Researcher: What surface of the target, an ACT domain-containing protein, does this minibinder cover?

The target sequence is MAIAHLEVVARSTPELLERICRVLRHRGATLEHLVFSTADERVRIELSARLRGDPDLMVRQLERLPDVETVCRFNTS

The starting binder is MVEIEFEGEFLEEEVKELKEELKKNEEDKWDIVIKFINRILKEFGDNYEIILRISPNFKHIEIRVKPKQ

This is the structural model for those sequences.
């Protein structure tokens, strides 16, 4: 298993976080850490998730969600 | 158990309910917190900035709900 670190930028909608969590569950990912903030009609979400599969598949599924603008993997120290 | 740091004008009762729910439900803590924030977004997202930080293992949760500038 590995930890993936993602940044998601999306338009602010009430159901966004639930949809993200659904994708994580579908990919067998366990959410480890979350930072969520709203600004300027958008939300920025930094998350860390533990998963077995390919994180890039999860990224592509997240990118397809309504209102999601970008999804990026990143490293943290 | 779970330390909740809350800053906001009028959500103290809702935060207390969240804290109690997290104590009761060991398995679904992420779902509980996400549903809570989704409700706050629906009610206050247009006029308030919302910051949520959740540490690993739910040791610390920070929630800030402040009027937009």
């Amino acid at each position: 298993m590995a930890i993936a670190h993602l940044e998601v930028v999306a338009r602010s909608t009430p159901e966004l976080l639930e949809r993200i969590c659904r994708v994580l569950r579908h990919r067998g990912a366990t959410l480890e850490h979350l930072v969520f903030s709203t600004a300027d009609e958008r939300v920025r979400i930094e998350l860390s998730a533990r998963l077995r599969g390919d994180p890039d598949l999860m990224v592509r599924q997240l990118e397809r969600l309504p209102d999601v603008e970008t999804v990026c993997r990143f490293n943290t120290s | 158990m779970v330390e909740i740091e809350f800053e906001g004008e009028f959500l103290e009762e809702e935060v207390k309910e969240l804290k109690e729910e997290l104590k009761k439900n060991e398995e679904d803590k992420w779902d509980i917190v996400i549903k809570f924030i989704n409700r706050i977004l629906k009610e206050f997202g247009d006029n308030y900035e919302i910051i949520l930080r959740i540490s690993p293992n739910f040791k610390h949760i920070e929630i800030r709900v402040k009027p937009k500038q």

Modeller: It covers an exposed strand edge, a neighbouring helix and a loop. The binder's second strand pairs with the target strand from L34 to T38, while its second helix lies across target P14, L17, E18 and C21. Every structure and binding verdict here comes from computation, with no experimental measurement behind it.

Researcher: Take the starting design as the parent. What happens with I to F at position 50 plus I to H at position 54?

Modeller: The candidate is predicted to bind more weakly. In the parent, these strand residues make backbone hydrogen bonds, I50 with target T38 and I54 with target H33 and L34. The candidate has no reliable placement on the target. The rings may fit poorly, but neither change can be blamed alone.

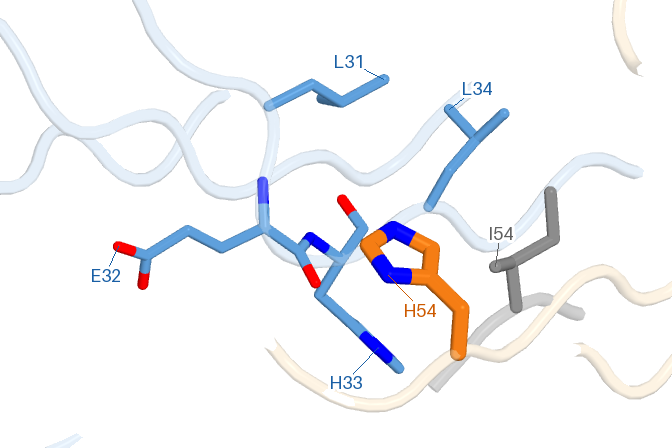
I to H at binder position 54 beside target L31 to L34, with the old side chain gray, the new one orange and target residues blue. Only one of the repeated predictions is pictured each time, with dashes for its possible hydrogen bonds; the description keeps to bonds found in a majority of the models.

Researcher: What about N to S at position 38?

Modeller: Predicted binding is improved, and this becomes the parent. Serine keeps the helix's hydrogen bond to the backbone of target P14, while giving up asparagine's packing against P14 and E18. Binder W30 also loses its hydrogen bond to target L31 and its contact with E32. Lost contacts do not explain a gain, though a smaller donor may sit more comfortably here.

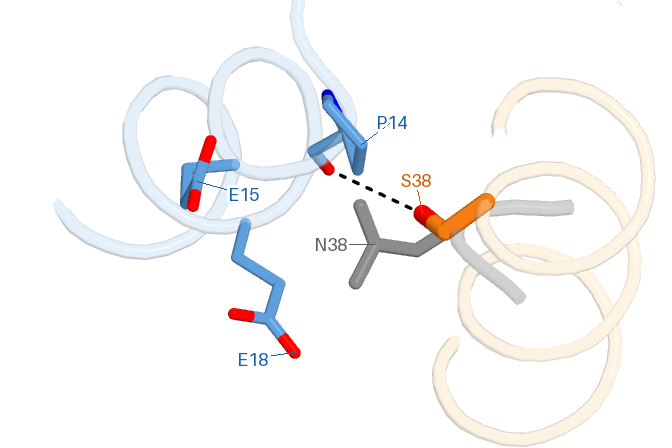
N to S at binder position 38, with target P14, E15 and E18.

Researcher: And E to Q at position 49?

Modeller: Predicted binding is essentially unchanged, so the parent stays. Glutamate on the binder strand only grazes target T38, whereas glutamine hydrogen-bonds to its backbone, and binder W30 regains its lost contacts. Extra hydrogen bonds need not pay, perhaps because water serves exposed groups equally well.

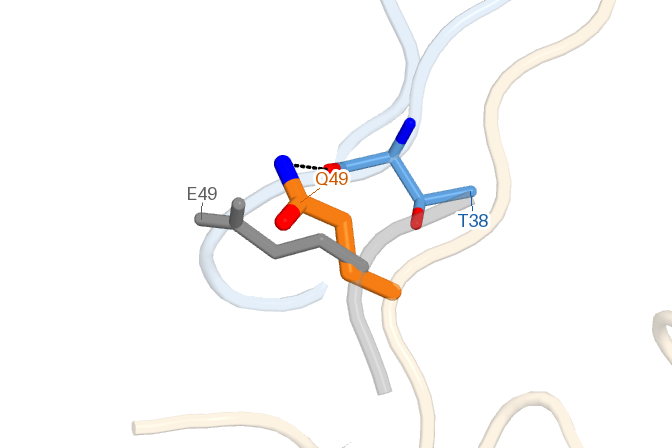
E to Q at binder position 49, with target T38.

Researcher: How does L to Y at position 52 fare?

Modeller: It is predicted to bind much more weakly. Binder L52 sits mid-strand, pairing with the backbone of target F36 and resting against that residue. With tyrosine, no dependable bound arrangement emerges. I infer that this hydrophobic spot cannot accommodate a larger ring with a hydroxyl.

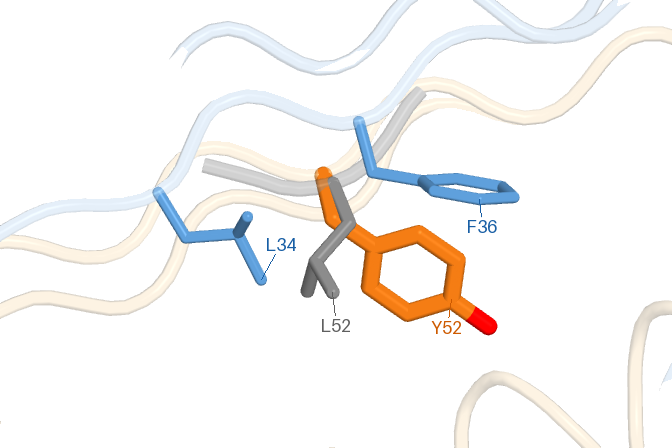
L to Y at binder position 52, with target L34 and F36.

Researcher: What does K to I at position 42 do?

Modeller: It leaves predicted binding about the same and is not kept. Either side chain reaches from the binder helix to target P14, and binder W30 recovers its hydrogen bond to target L31. Lysine's carbon stem probably already supplies the nonpolar contact that isoleucine offers.

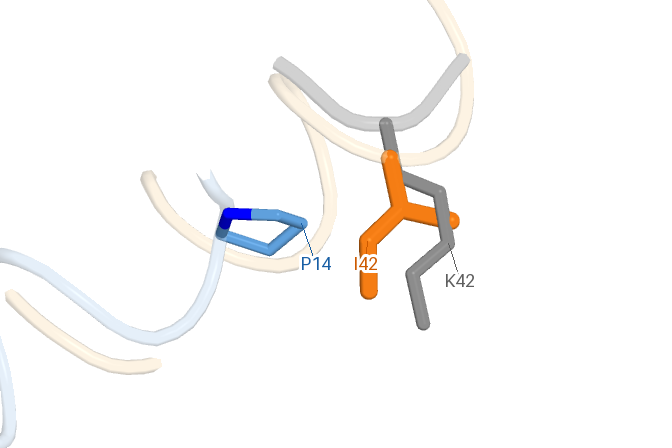
K to I at binder position 42, with target P14.

Researcher: Suppose we combine I to M at position 51 with N to K at position 57.

Modeller: That candidate is predicted to bind more tightly, and both changes carry forward. On the strand, isoleucine only brushes target F36 and S37, while the longer methionine settles against S37. In the loop, asparagine has no stable contact, while lysine just reaches target E32. Binder I37 loses contact with target F36. Better packing or charge attraction could help, but their shares cannot be separated.

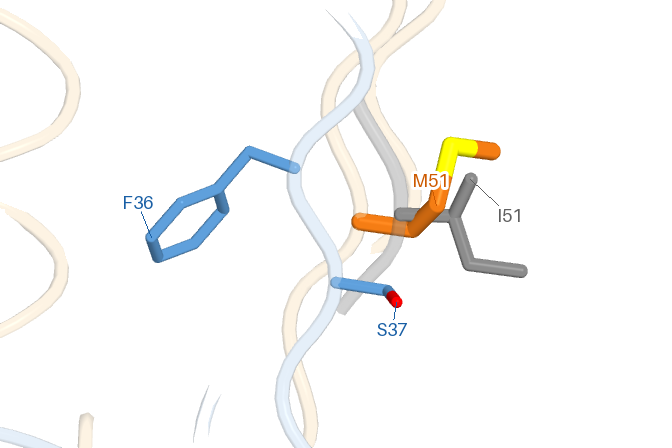
I to M at binder position 51, with target F36 and S37.

Researcher: What about L to E at position 52?

Modeller: Predicted binding is sharply reduced. Leucine's pairing and packing with target F36 give way to an uncertain placement, as with tyrosine. Burying a carboxylate there would probably be costly, and both results suggest a need for a nonpolar side chain of moderate size.

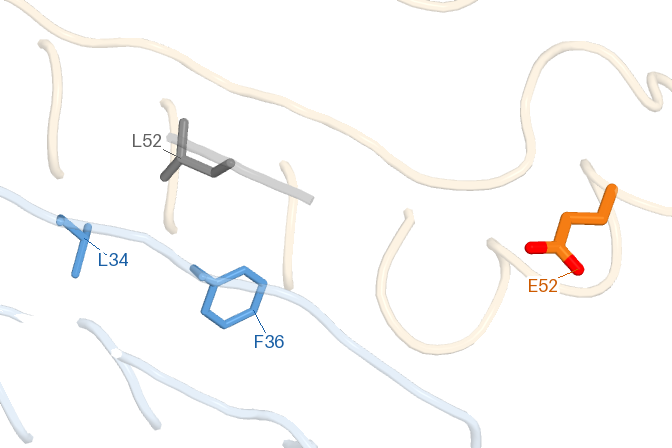
L to E at binder position 52, with the candidate overlaid on the parent's pose beside target L34 and F36.

Researcher: And I to R at position 54?

Modeller: This one is predicted to bind far more weakly. Isoleucine pairs with and leans on target L34, but arginine merely skims L31 to L34. Binder W30 loses target H33 and L34, and binder M51 loses S37. New contacts from binder Y48 to target T38 and binder L52 to target L34 do not compensate. A long, charged side chain seems to disrupt this hydrophobic end of the pairing.

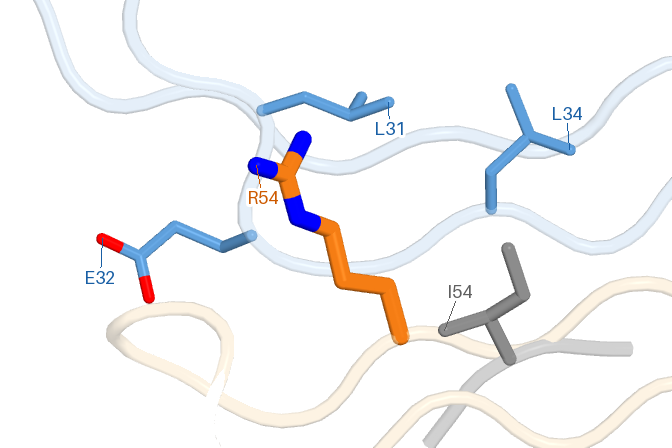
I to R at binder position 54, with target L31, E32 and L34.

Researcher: What comes of L to Q at position 41?

Modeller: Predicted binding is improved, giving a new parent. Leucine on the binder helix lies against target P14 and F36. Glutamine gives up F36, keeps P14, and hydrogen-bonds to target S12 and the backbone of T13. Binder I34 gains target L34, and binder I37 regains F36. The amide probably suits the loop's polar groups, while its neighbours cover the hydrophobic patch.

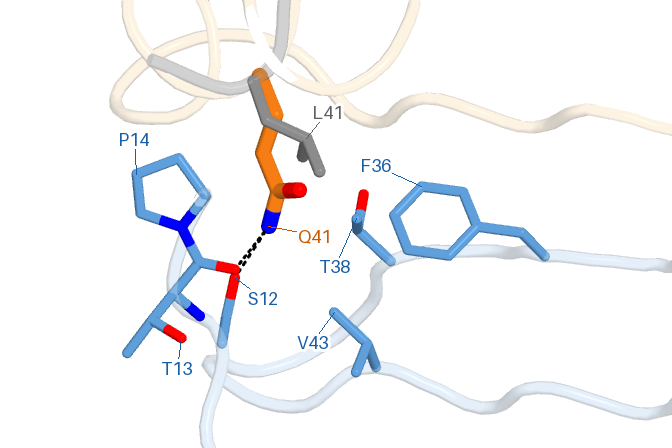
L to Q at binder position 41, with target residues including S12, T13, P14 and F36.

Researcher: How about I to L at position 54?

Modeller: The candidate is predicted to bind more weakly. Leucine retains the backbone pairing and packing with target L34, and binder I37 gains target L17, but binder W30 loses target E32, H33 and L34. Hydrophobicity alone seems insufficient, since moving the side chain's branch may unsettle the nearby tryptophan.

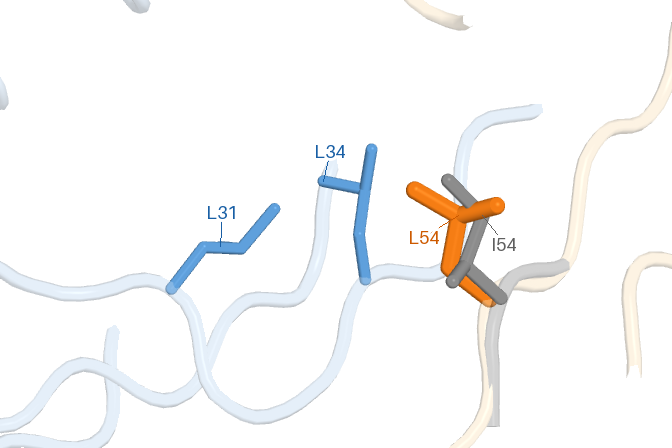
I to L at binder position 54, with target L31 and L34.

Researcher: What if I to V at position 34 comes with S to Y at position 55?

Modeller: Together they reduce predicted binding. On the binder helix, valine keeps target L17 and E18 but loses isoleucine's reach to C21 and L34. In the loop, tyrosine touches target E32 and H33 as lightly as serine does, and binder P56 loses H33. Either change could be responsible.

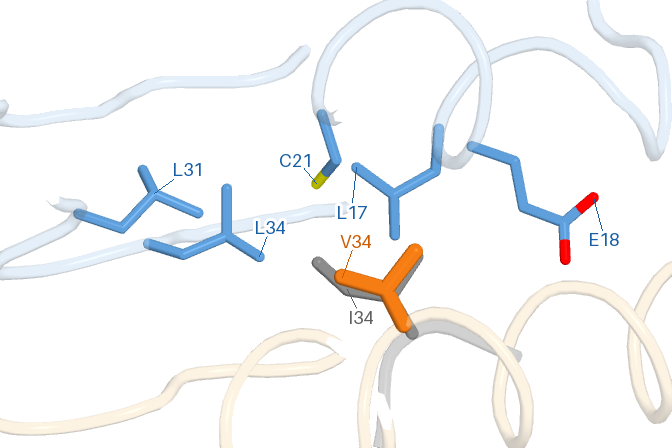
I to V at binder position 34, with target L17, E18, C21, L31 and L34.

Researcher: And I to V at position 50?

Modeller: Weaker binding is predicted. Valine preserves the strand's hydrogen bonds with target T38 and even adds contact with F36, so the contacts do not explain the decline.

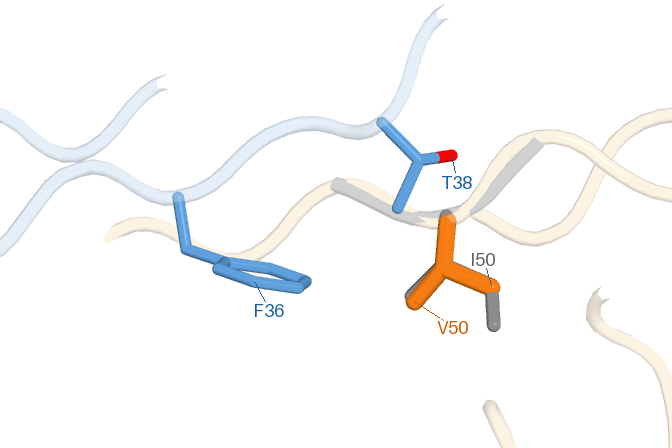
I to V at binder position 50, with target F36 and T38.

Researcher: What about E to P at position 26 together with I to L at position 54?

Modeller: Predicted binding is greatly reduced. Neither residue at loop position 26 holds a contact with the target. Binder L54 keeps its backbone pairing with target L34, but both it and binder I34 stop packing there, while binder I37 gains target L17. The drop exceeds that with leucine alone, so proline probably adds a penalty, perhaps by constraining the loop before the helix.

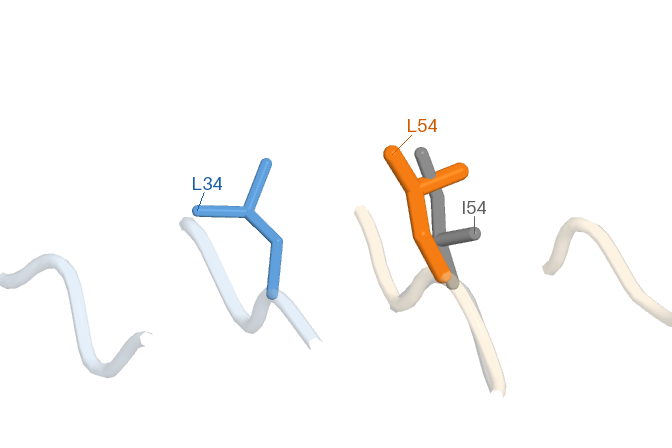
I to L at binder position 54, with target L34.

Researcher: How does K to R at position 35 compare?

Modeller: There is no appreciable difference in predicted binding, and the parent stands. Both side chains extend from the binder helix with only a glancing contact to target E18. Exchanging positive charges at this fringe creates no steady salt bridge.

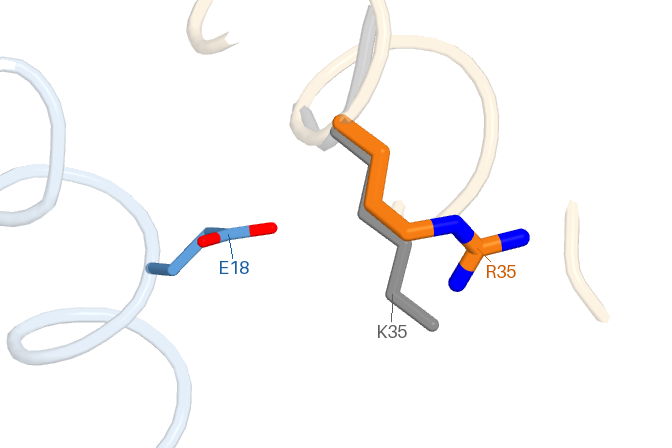
K to R at binder position 35, with target E18.

Researcher: And S to Y at position 55 by itself?

Modeller: It is predicted to bind more weakly. Like serine, tyrosine hardly engages target E32 and H33, while binder W30 loses both and binder I34 loses target L34. The bulky ring may shift its neighbours without gaining a hold. This could account for the earlier paired result, leaving the effect of valine at binder position 34 unresolved.

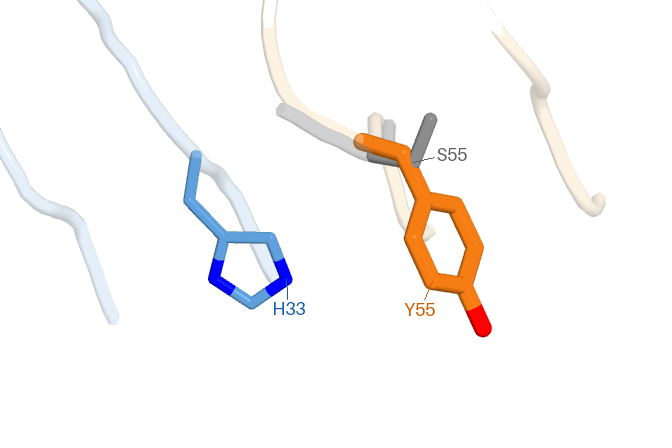
S to Y at binder position 55, with target H33.

Researcher: What happens with I to V at position 54?

Modeller: Predicted binding holds about level, so isoleucine stays. Valine keeps the backbone pairing with target L34, although it and binder I34 lose their packing there, and binder W30 gains a hydrogen bond to target L31. Unlike leucine and arginine, valine shares isoleucine's branch next to the backbone. That strand-favoring shape may matter more than the packing itself.

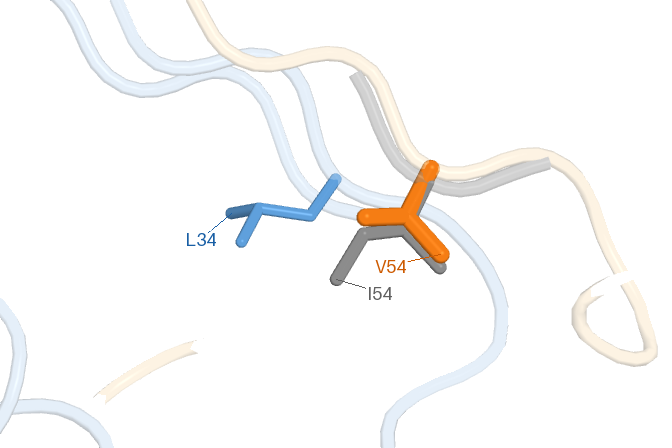
I to V at binder position 54, with target L34.

Researcher: And P to L at position 56?

Modeller: Predicted binding is reduced. Proline in the binder loop rests against target H33, whereas leucine only grazes E32. Binder Q41 trades target P14 for F36, and binder I34 loses target L34, although binder W30 bonds to target L31 and binder I37 gains L17. Proline's rigidity may help hold the loop in place.

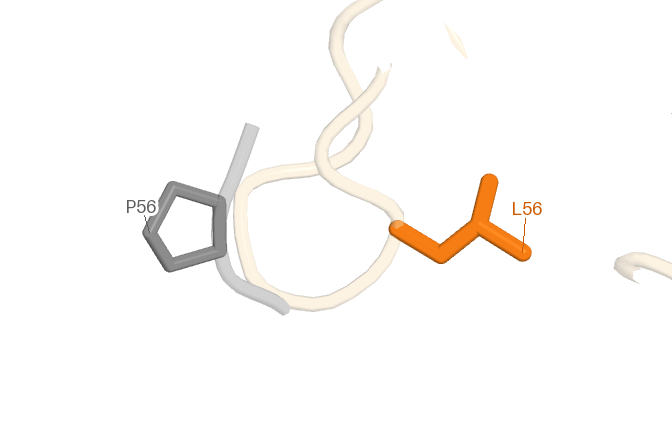
P to L at binder position 56, with the parent overlaid on the new pose and no target residue close enough to draw.

Researcher: Which design comes out best overall?

Modeller: The one combining N to S at position 38, L to Q at position 41, I to M at position 51 and N to K at position 57. It is predicted to bind much more tightly than the start, with a confidently modelled interface.

Its sequence is MVEIEFEGEFLEEEVKELKEELKKNEEDKWDIVIKFISRIQKEFGDNYEIMLRISPKFKHIEIRVKPKQ

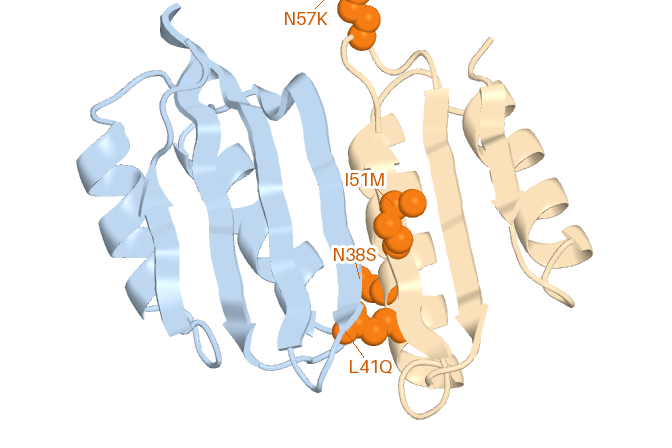
The final complex, with the target pale blue, the binder pale orange and the side chains that differ from the start as orange spheres.

Researcher: So what does this target want from a binder?

Modeller: The predictions favor a strand paired with target T38, F36 and L34, using isoleucine at binder position 50, leucine at 52, and isoleucine or valine at 54. Methionine at 51 and lysine at 57 are favored as a pair, followed along the loop's target-facing side by little tolerance for change at S55 and P56.

On the binder helix, they favor a small hydrogen-bond donor at 38 and glutamine at 41, both facing the target's S12 to P14 loop. Binder W30, I34 and I37 supply hydrophobic contact, and binder D31 forms a salt bridge with target R25, though none of these is changed alone.

The predictions argue against charge at binder positions 52 and 54, tyrosine at 52 or 55, valine at 50, leucine at 54 or 56, and probably proline at 26.